# Mutating a nanobody against Cmr5

The target is the CRISPR type III-B/RAMP module-associated protein Cmr5 from Cyanophyceae.

Target sequence: MTFDPRTIATPVYEALSGLRTQYNNQDARLKEQKSQAVELYTYLSTWGIMRLKAEETALSQDGKKDVVKKYFACLEQLSEIKNLANSDGLKTLKTLGTDEYLGLTGLGLTVAQEFSFWANAIYHDIKGE

Starting nanobody, numbered sequentially rather than by an antibody scheme: ELQLVESGGGLVQAGGSLTVSCAASGDLSSSMANGWSRQAPGKERELVAEILKAGITLYADTVKGRFTISRDNAKNTLYLQMNSLKPEDTAMYYCAAFRILRGEHEAHWGQGTQVTVSG

Folding the sequences together gives this model.
């Protein structure tokens, strides 16, 4: 069965384009957003999903939080795992069965790769951190 | 031509609750996202609550657990229920619709409704 890559790309594109539109003319915040989005794949492949979810509250820069929140919203939509994007997200991740967690990790890396790719296109004129 | 009109702002005591509403002239549910932003004097506008087309809700950390966004598609109205209000929540609150029309990303903003929280 051929997987259609547009299934993942579309919500990612909309998430990043939305952030850009929402924060138009707020250059400092846009720079933070770009920085986080470009590094998402590397972060996730190094530290894993649970650490990335913890960064949503632990990061000091609001623009980076913006991107992590959008990432988990995309992941919830695509995985159909409820309560991943909200404040219960760490609890949700802790309670997944092993097969669910492994499957989610695989999808999560693919979604992060799309974030990193689209960040360079959507924020092309913004110099990252 | 989407027009957004906020209402329900006012003066409220710290710890109190308030609901602000946003009436839309067009279909809100077709938006990529609907949201509430706020701007305090001397500060940048910040998105405090957002509801995505898929129904997923997102909140700024400063309001998480206290604010609830909802959308009534039959009334074409967006709501923000604000509980446990703090003086730091004092701001002009703007309704927003984020749309893609003819390949262009558009943000539509209302005029705003003032929320003032006294200690």

However plausible they look, all structures and binding effects described here are computed predictions, not measurements.

## 1. A54L

The starting nanobody is our first reference. Its CDR2 residue Ala54, which rests against target Gln77, becomes leucine. The predicted effect is strongly negative. Leu54 still meets Gln77 and binder Ile100 gains contact with target Glu14, but binder Leu47 loses its backbone hydrogen bond to target Tyr23. The branched side chain may shift how the nanobody sits.

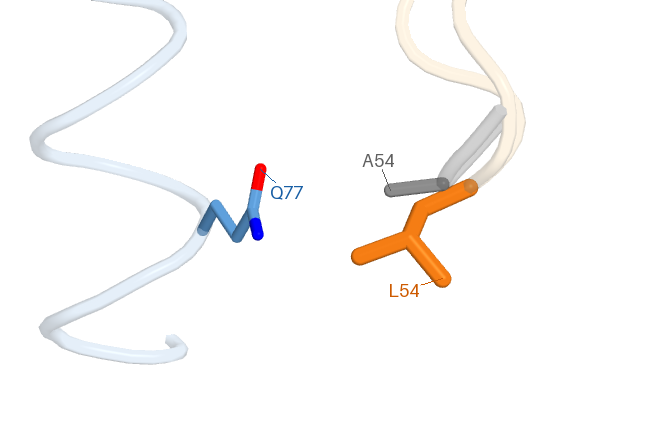
A54L beside target Gln77, with the old side chain in gray, the new one in orange and the target's residues in blue. The close-ups each come from a single predicted structure, whose polar contacts are dashed; only those that persist from model to model count as bonds in the text.

## 2. M32R

Met32 in CDR1 lies against target Glu14 and is replaced by arginine. The modelled interface deteriorates severely, and the nanobody can no longer be placed reliably. Although a salt bridge to Glu14 looks possible on paper, the cost of partly burying a charge may outweigh it.

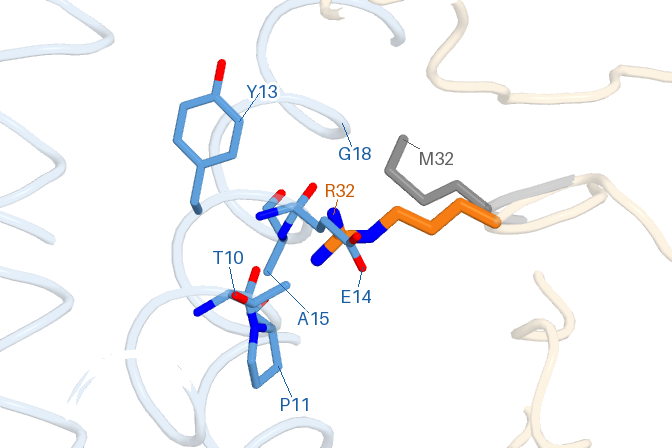
M32R laid onto the reference pose, near target Tyr13, Glu14, Ala15 and Gly18.

## 3. I56N and H105A

Ile56 in CDR2, which contacts target Ala73, Glu76 and Gln77, becomes asparagine. His105 in CDR3, which touches target Tyr13 and hydrogen-bonds to Ser17, becomes alanine. The pair is predicted to diminish binding.

Asn56 hydrogen-bonds to the Ala73 backbone, and Ala105 touches only Ser17. Binder Lys53 gains a salt bridge to target Glu14, while binder Lys64 loses one to target Glu56. Lost nonpolar packing at position 56 is a likely cost, though either mutation could be responsible.

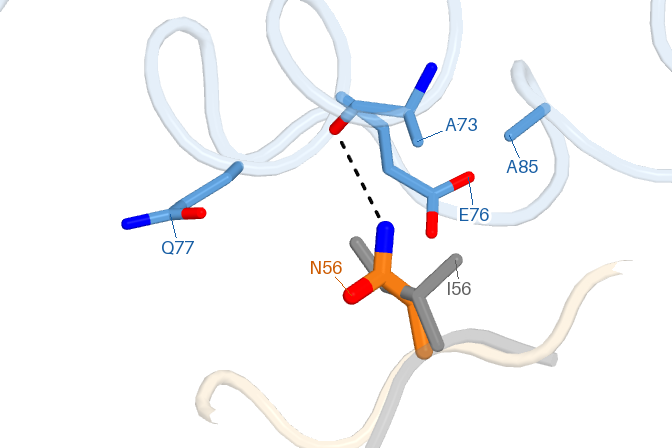
I56N with target Ala73, Glu76, Gln77 and Ala85.

## 4. Y59L

Leucine replaces CDR2 Tyr59, whose backbone hydrogen-bonds to target Lys69. The predicted effect is negative. That bond survives, so the contacts do not explain the result; perhaps the ring supports the nanobody's own structure.

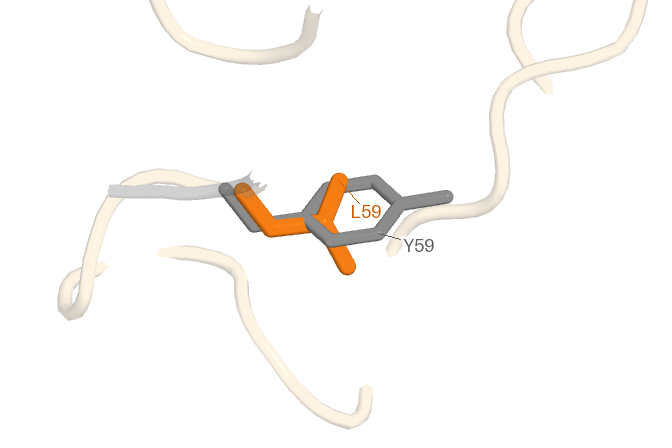
Y59L, with no target residue close enough to draw.

## 5. M32F

Binder Met32, in contact with target Glu14, now becomes phenylalanine. The modelled interface improves, and this variant becomes the reference. Phe32 covers both Glu14 and target Gly18, while binder Ile100 and His105 gain contacts with target Tyr13 and Thr21, respectively. Glycine leaves an open patch on a helix, which a flat ring plausibly fills well.

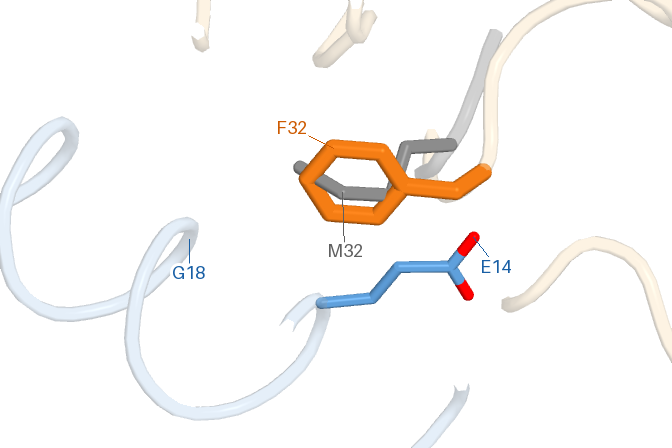
M32F with target Glu14 and Gly18.

## 6. I100H

In CDR3, Ile100 leans on target Tyr13 and is changed to histidine. The predicted effect is neutral, so the reference stays. His100 contacts target Glu14 instead, while binder Phe32 loses target Gly18 and binder His105 loses target Thr21. The new contact may roughly offset these losses.

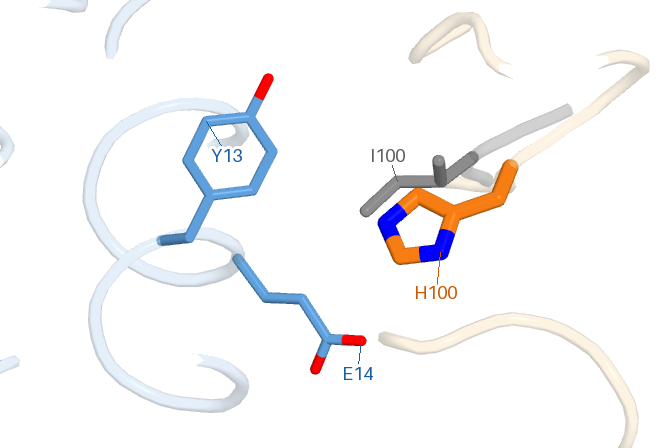
I100H with target Tyr13 and Glu14.

## 7. H105D and A107I

Both mutations lie in CDR3. His105, against target Ser17 and Thr21, becomes aspartate, and Ala107, which only grazes Thr21, becomes isoleucine. Predicted binding is essentially unchanged, and neither is kept. Asp105 hydrogen-bonds to target Tyr13 and Ser17, Ile107 settles against Thr21, and binder Phe98 reaches target Gly18. The two new residues seem to share the work that histidine does alone.

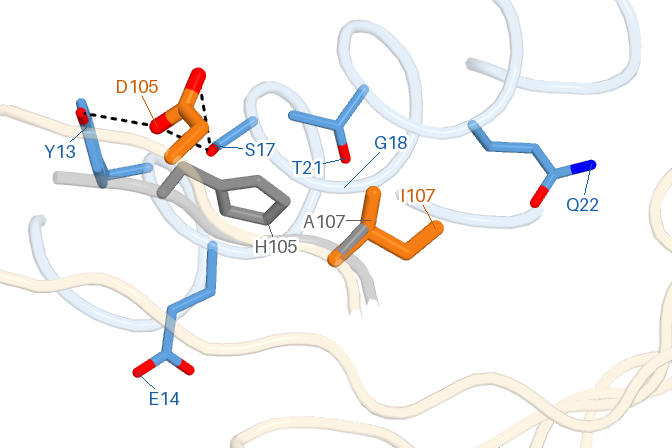
H105D and A107I along the target stretch that includes Tyr13, Ser17 and Thr21.

## 8. S31Y

Ser31 in CDR1 has no lasting contact with the target and is mutated to tyrosine. This is predicted to boost binding, and Tyr31 joins Phe32 in the reference. The new ring finds no stable target partner either. Elsewhere, binder Phe98 takes over from His105 at target Thr21, and binder Ile100 gains target Glu14. The benefit may be indirect, through the arrangement of the loops.

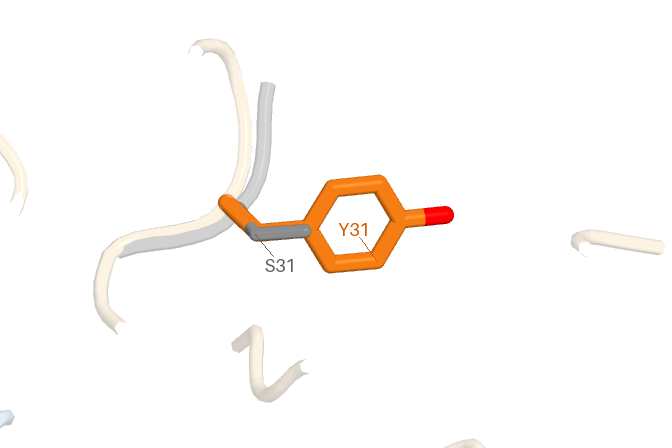
S31Y, with no target residue near enough to show.

## 9. I56K and H105Y

Lysine replaces binder Ile56, which sits on target Ala73, Glu76 and Gln77. Tyrosine replaces binder His105, now hydrogen-bonded to target Tyr13 and Ser17. The predicted effect is strongly negative, and no dependable binding geometry emerges. Lysine may fit the isoleucine site poorly despite nearby Glu76, or tyrosine may crowd the helix opposite CDR3.

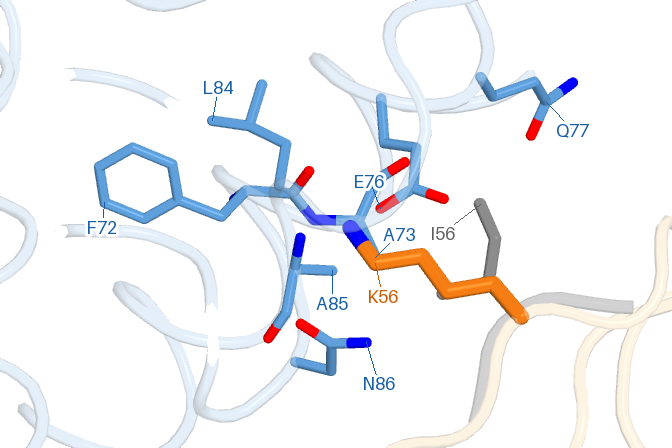
I56K laid onto the reference pose, near target Ala73, Glu76 and Gln77.

## 10. F32S and F98R

Binder Phe32, over target Glu14 and Gly18, becomes serine, while CDR3 Phe98, against target Thr21 and Gln22, becomes arginine. The modelled interface deteriorates sharply, leaving the nanobody's position uncertain. Removing both rings probably strips much of the packing from this helix, but their separate contributions cannot be told apart.

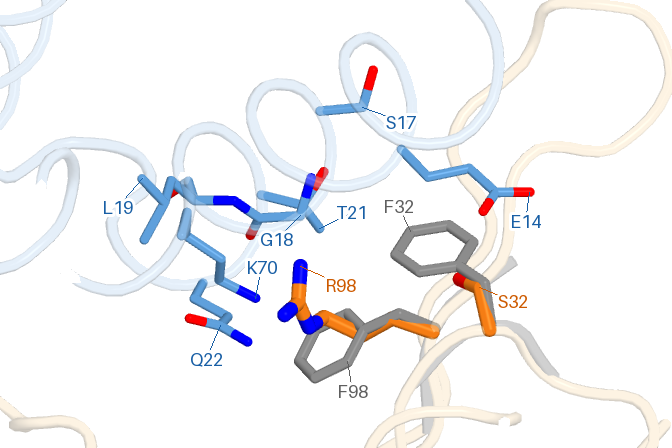
F98R and F32S laid onto the reference pose, near target Glu14, Gly18, Thr21 and Gln22.

## 11. L58F and H105S

CDR2 Leu58, nestled against target Lys69, Lys70 and Ala73, becomes phenylalanine. Binder His105, hydrogen-bonded to target Tyr13 and Ser17, becomes serine. Together they are predicted to diminish binding.

Phe58 keeps the same partners, and Ser105 touches Ser17 and hydrogen-bonds to target Thr21. The backbone of binder Gly103 picks up Tyr13. However, binder Lys64 loses its salt bridge to target Glu56, and binder Ile100 leaves target Glu14. Either mutation might cause these wider shifts.

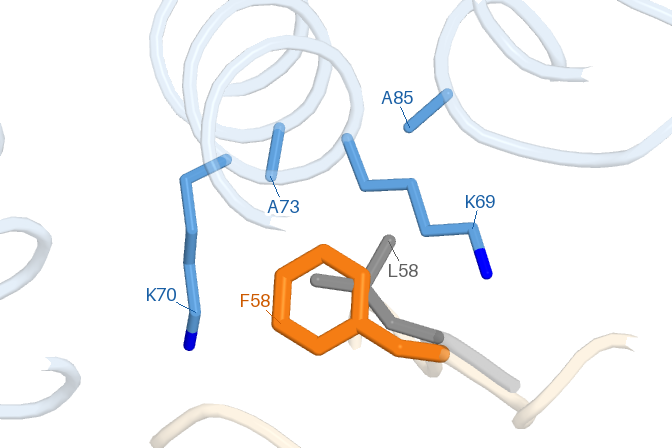
L58F with target Lys69, Lys70, Ala73 and Ala85.

## 12. I56F

Binder Ile56, facing target Ala73, Glu76 and Gln77, is changed on its own to phenylalanine. The predicted effect is heavily negative, and the complex cannot be modelled with confidence. Nonpolar character alone appears insufficient here: the site probably needs isoleucine's compact, branched shape, which asparagine and lysine also fail to reproduce.

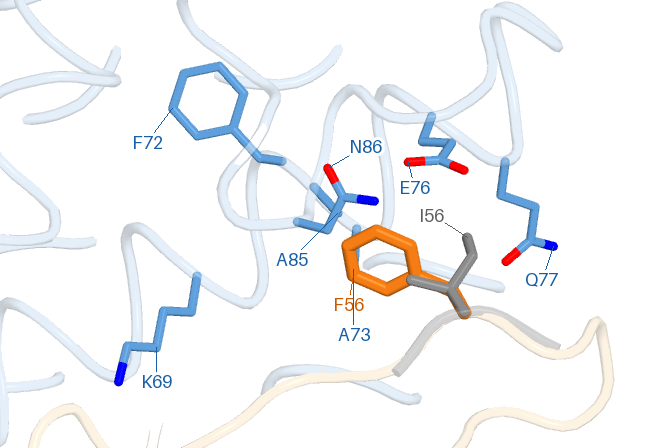
I56F laid onto the reference pose, near target Phe72, Ala73, Glu76 and Gln77.

## 13. F32Y and T57I

Binder Phe32, on target Glu14 and Gly18, becomes tyrosine. CDR2 Thr57, which has no consistent target contact, becomes isoleucine. The modelled interface improves, and both mutations enter the reference.

Tyr32 still rests on Glu14 and adds hydrogen bonds to the backbone of Glu14 and Gly18, whereas Ile57 remains without a steady partner. Binder Lys53 forms a salt bridge with Glu14 and meets target Gln77, which binder Ala54 releases, and binder Phe98 reaches Gly18. The added hydroxyl is an attractive explanation, but an indirect contribution from Ile57 cannot be excluded.

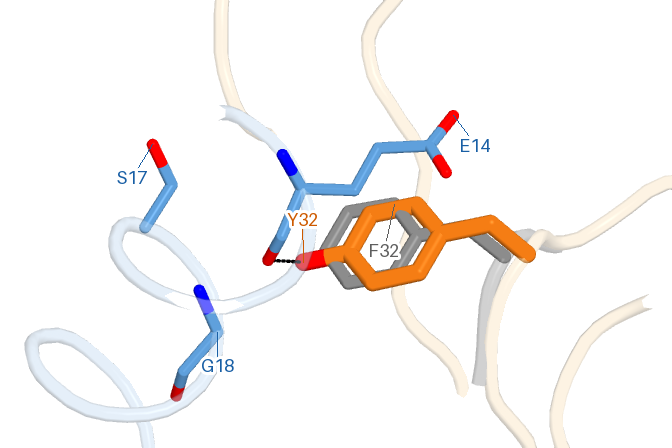
F32Y with target Glu14, Ser17 and Gly18.

## 14. A54E

Binder Ala54, now only brushing target Lys82, becomes glutamate. The modelled interface holds about level, and alanine stays. Glu54 merely skims target Gln77 and Lys82 without forming a salt bridge. It may turn toward solvent more readily than the leucine tried on an earlier reference.

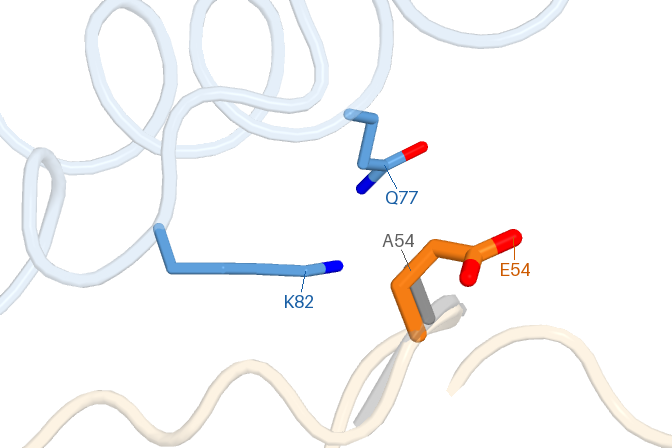
A54E with target Gln77 and Lys82.

## 15. L58D

Aspartate replaces binder Leu58, which contacts target Lys69, Lys70 and Ala73. The mutation is predicted to diminish binding. Asp58 forms a salt bridge with Lys69 but gives up the leucine's packing. Lysines have long nonpolar stems, and covering these and Ala73 seems to be worth more than an extra charge pair.

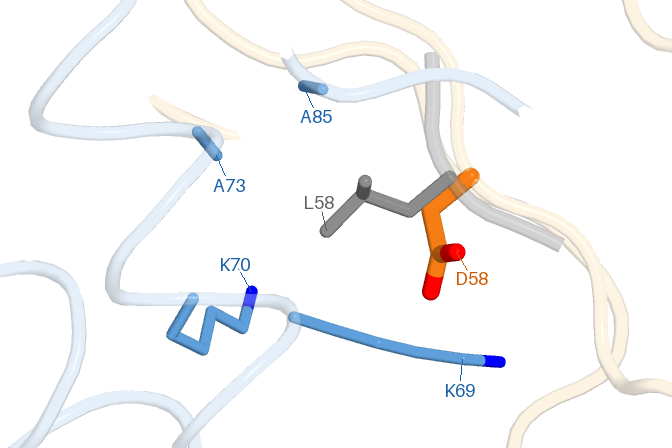
L58D with target Lys69, Lys70, Ala73 and Ala85.

## 16. E50D and L58D

In CDR2, Glu50, salt-bridged to target Lys70, and Leu58, against target Lys69, Lys70 and Ala73, both become aspartate. The modelled interface deteriorates drastically, with no trustworthy placement of the nanobody. The drop exceeds that of L58D alone, suggesting that E50D adds harm in this setting, perhaps because the shorter acid reaches Lys70 poorly.

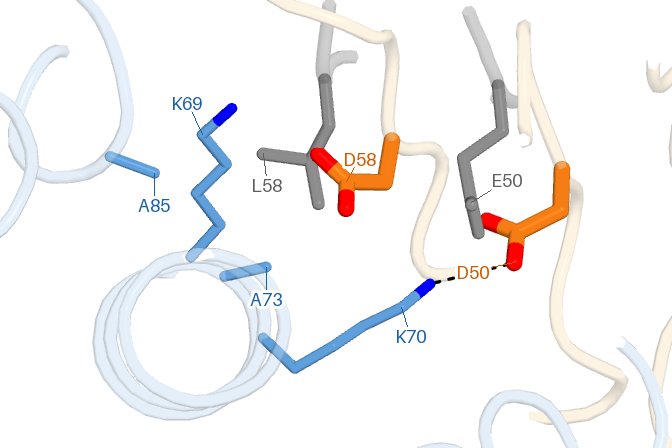
L58D and E50D laid onto the reference pose, near target Lys69, Lys70 and Ala73.

## The final reference and what the predictions favor

Variant 13 is the best overall. It differs from the start by S31Y, M32Y and T57I, and its predicted binding is far better.

Final sequence: ELQLVESGGGLVQAGGSLTVSCAASGDLSSYYANGWSRQAPGKERELVAEILKAGIILYADTVKGRFTISRDNAKNTLYLQMNSLKPEDTAMYYCAAFRILRGEHEAHWGQGTQVTVSG

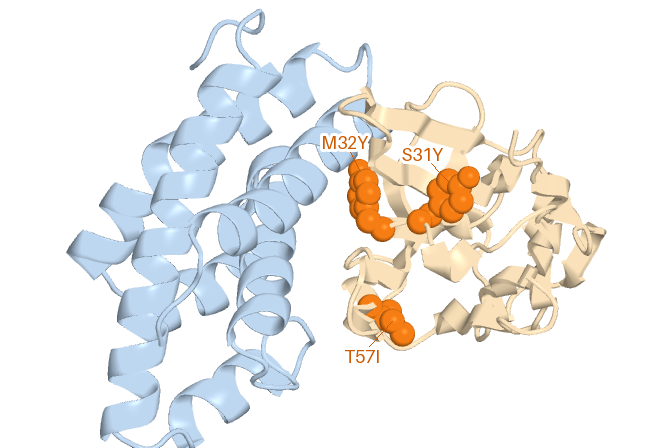
The whole final complex, with the target pale blue, the binder pale orange and the side chains that differ from the start as orange spheres.

Along the target helix from Tyr13 to Gln22, the predictions favor aromatic packing. Binder position 32 does best with a ring over Glu14, and Phe98 covers Gly18, Thr21 and Gln22. Binder Ile100 and His105 extend this patch and tolerate some change. Tyrosine is also favored at binder position 31, apparently indirectly, while Ile57 is supported only together with Tyr32.

Along the target helix from Lys65 to Gln77, they favor compact aliphatic side chains at binder positions 56 and 58, with the longer acid, glutamate, at position 50 to reach target Lys70. Binder Asp61 pairs with target Lys65 and Lys69, binder Lys53 pairs with target Glu14, and framework residues hold target Gln22, Tyr23 and Gln26, although no mutation tests these contacts directly.

On the binder, the predictions argue against arginine at 32, leucine at 54 or 59, phenylalanine at 56 and aspartate at 58. Above all, they favor keeping a well-fitted nonpolar side chain over exchanging it for a charge, even when the target offers an opposite charge nearby.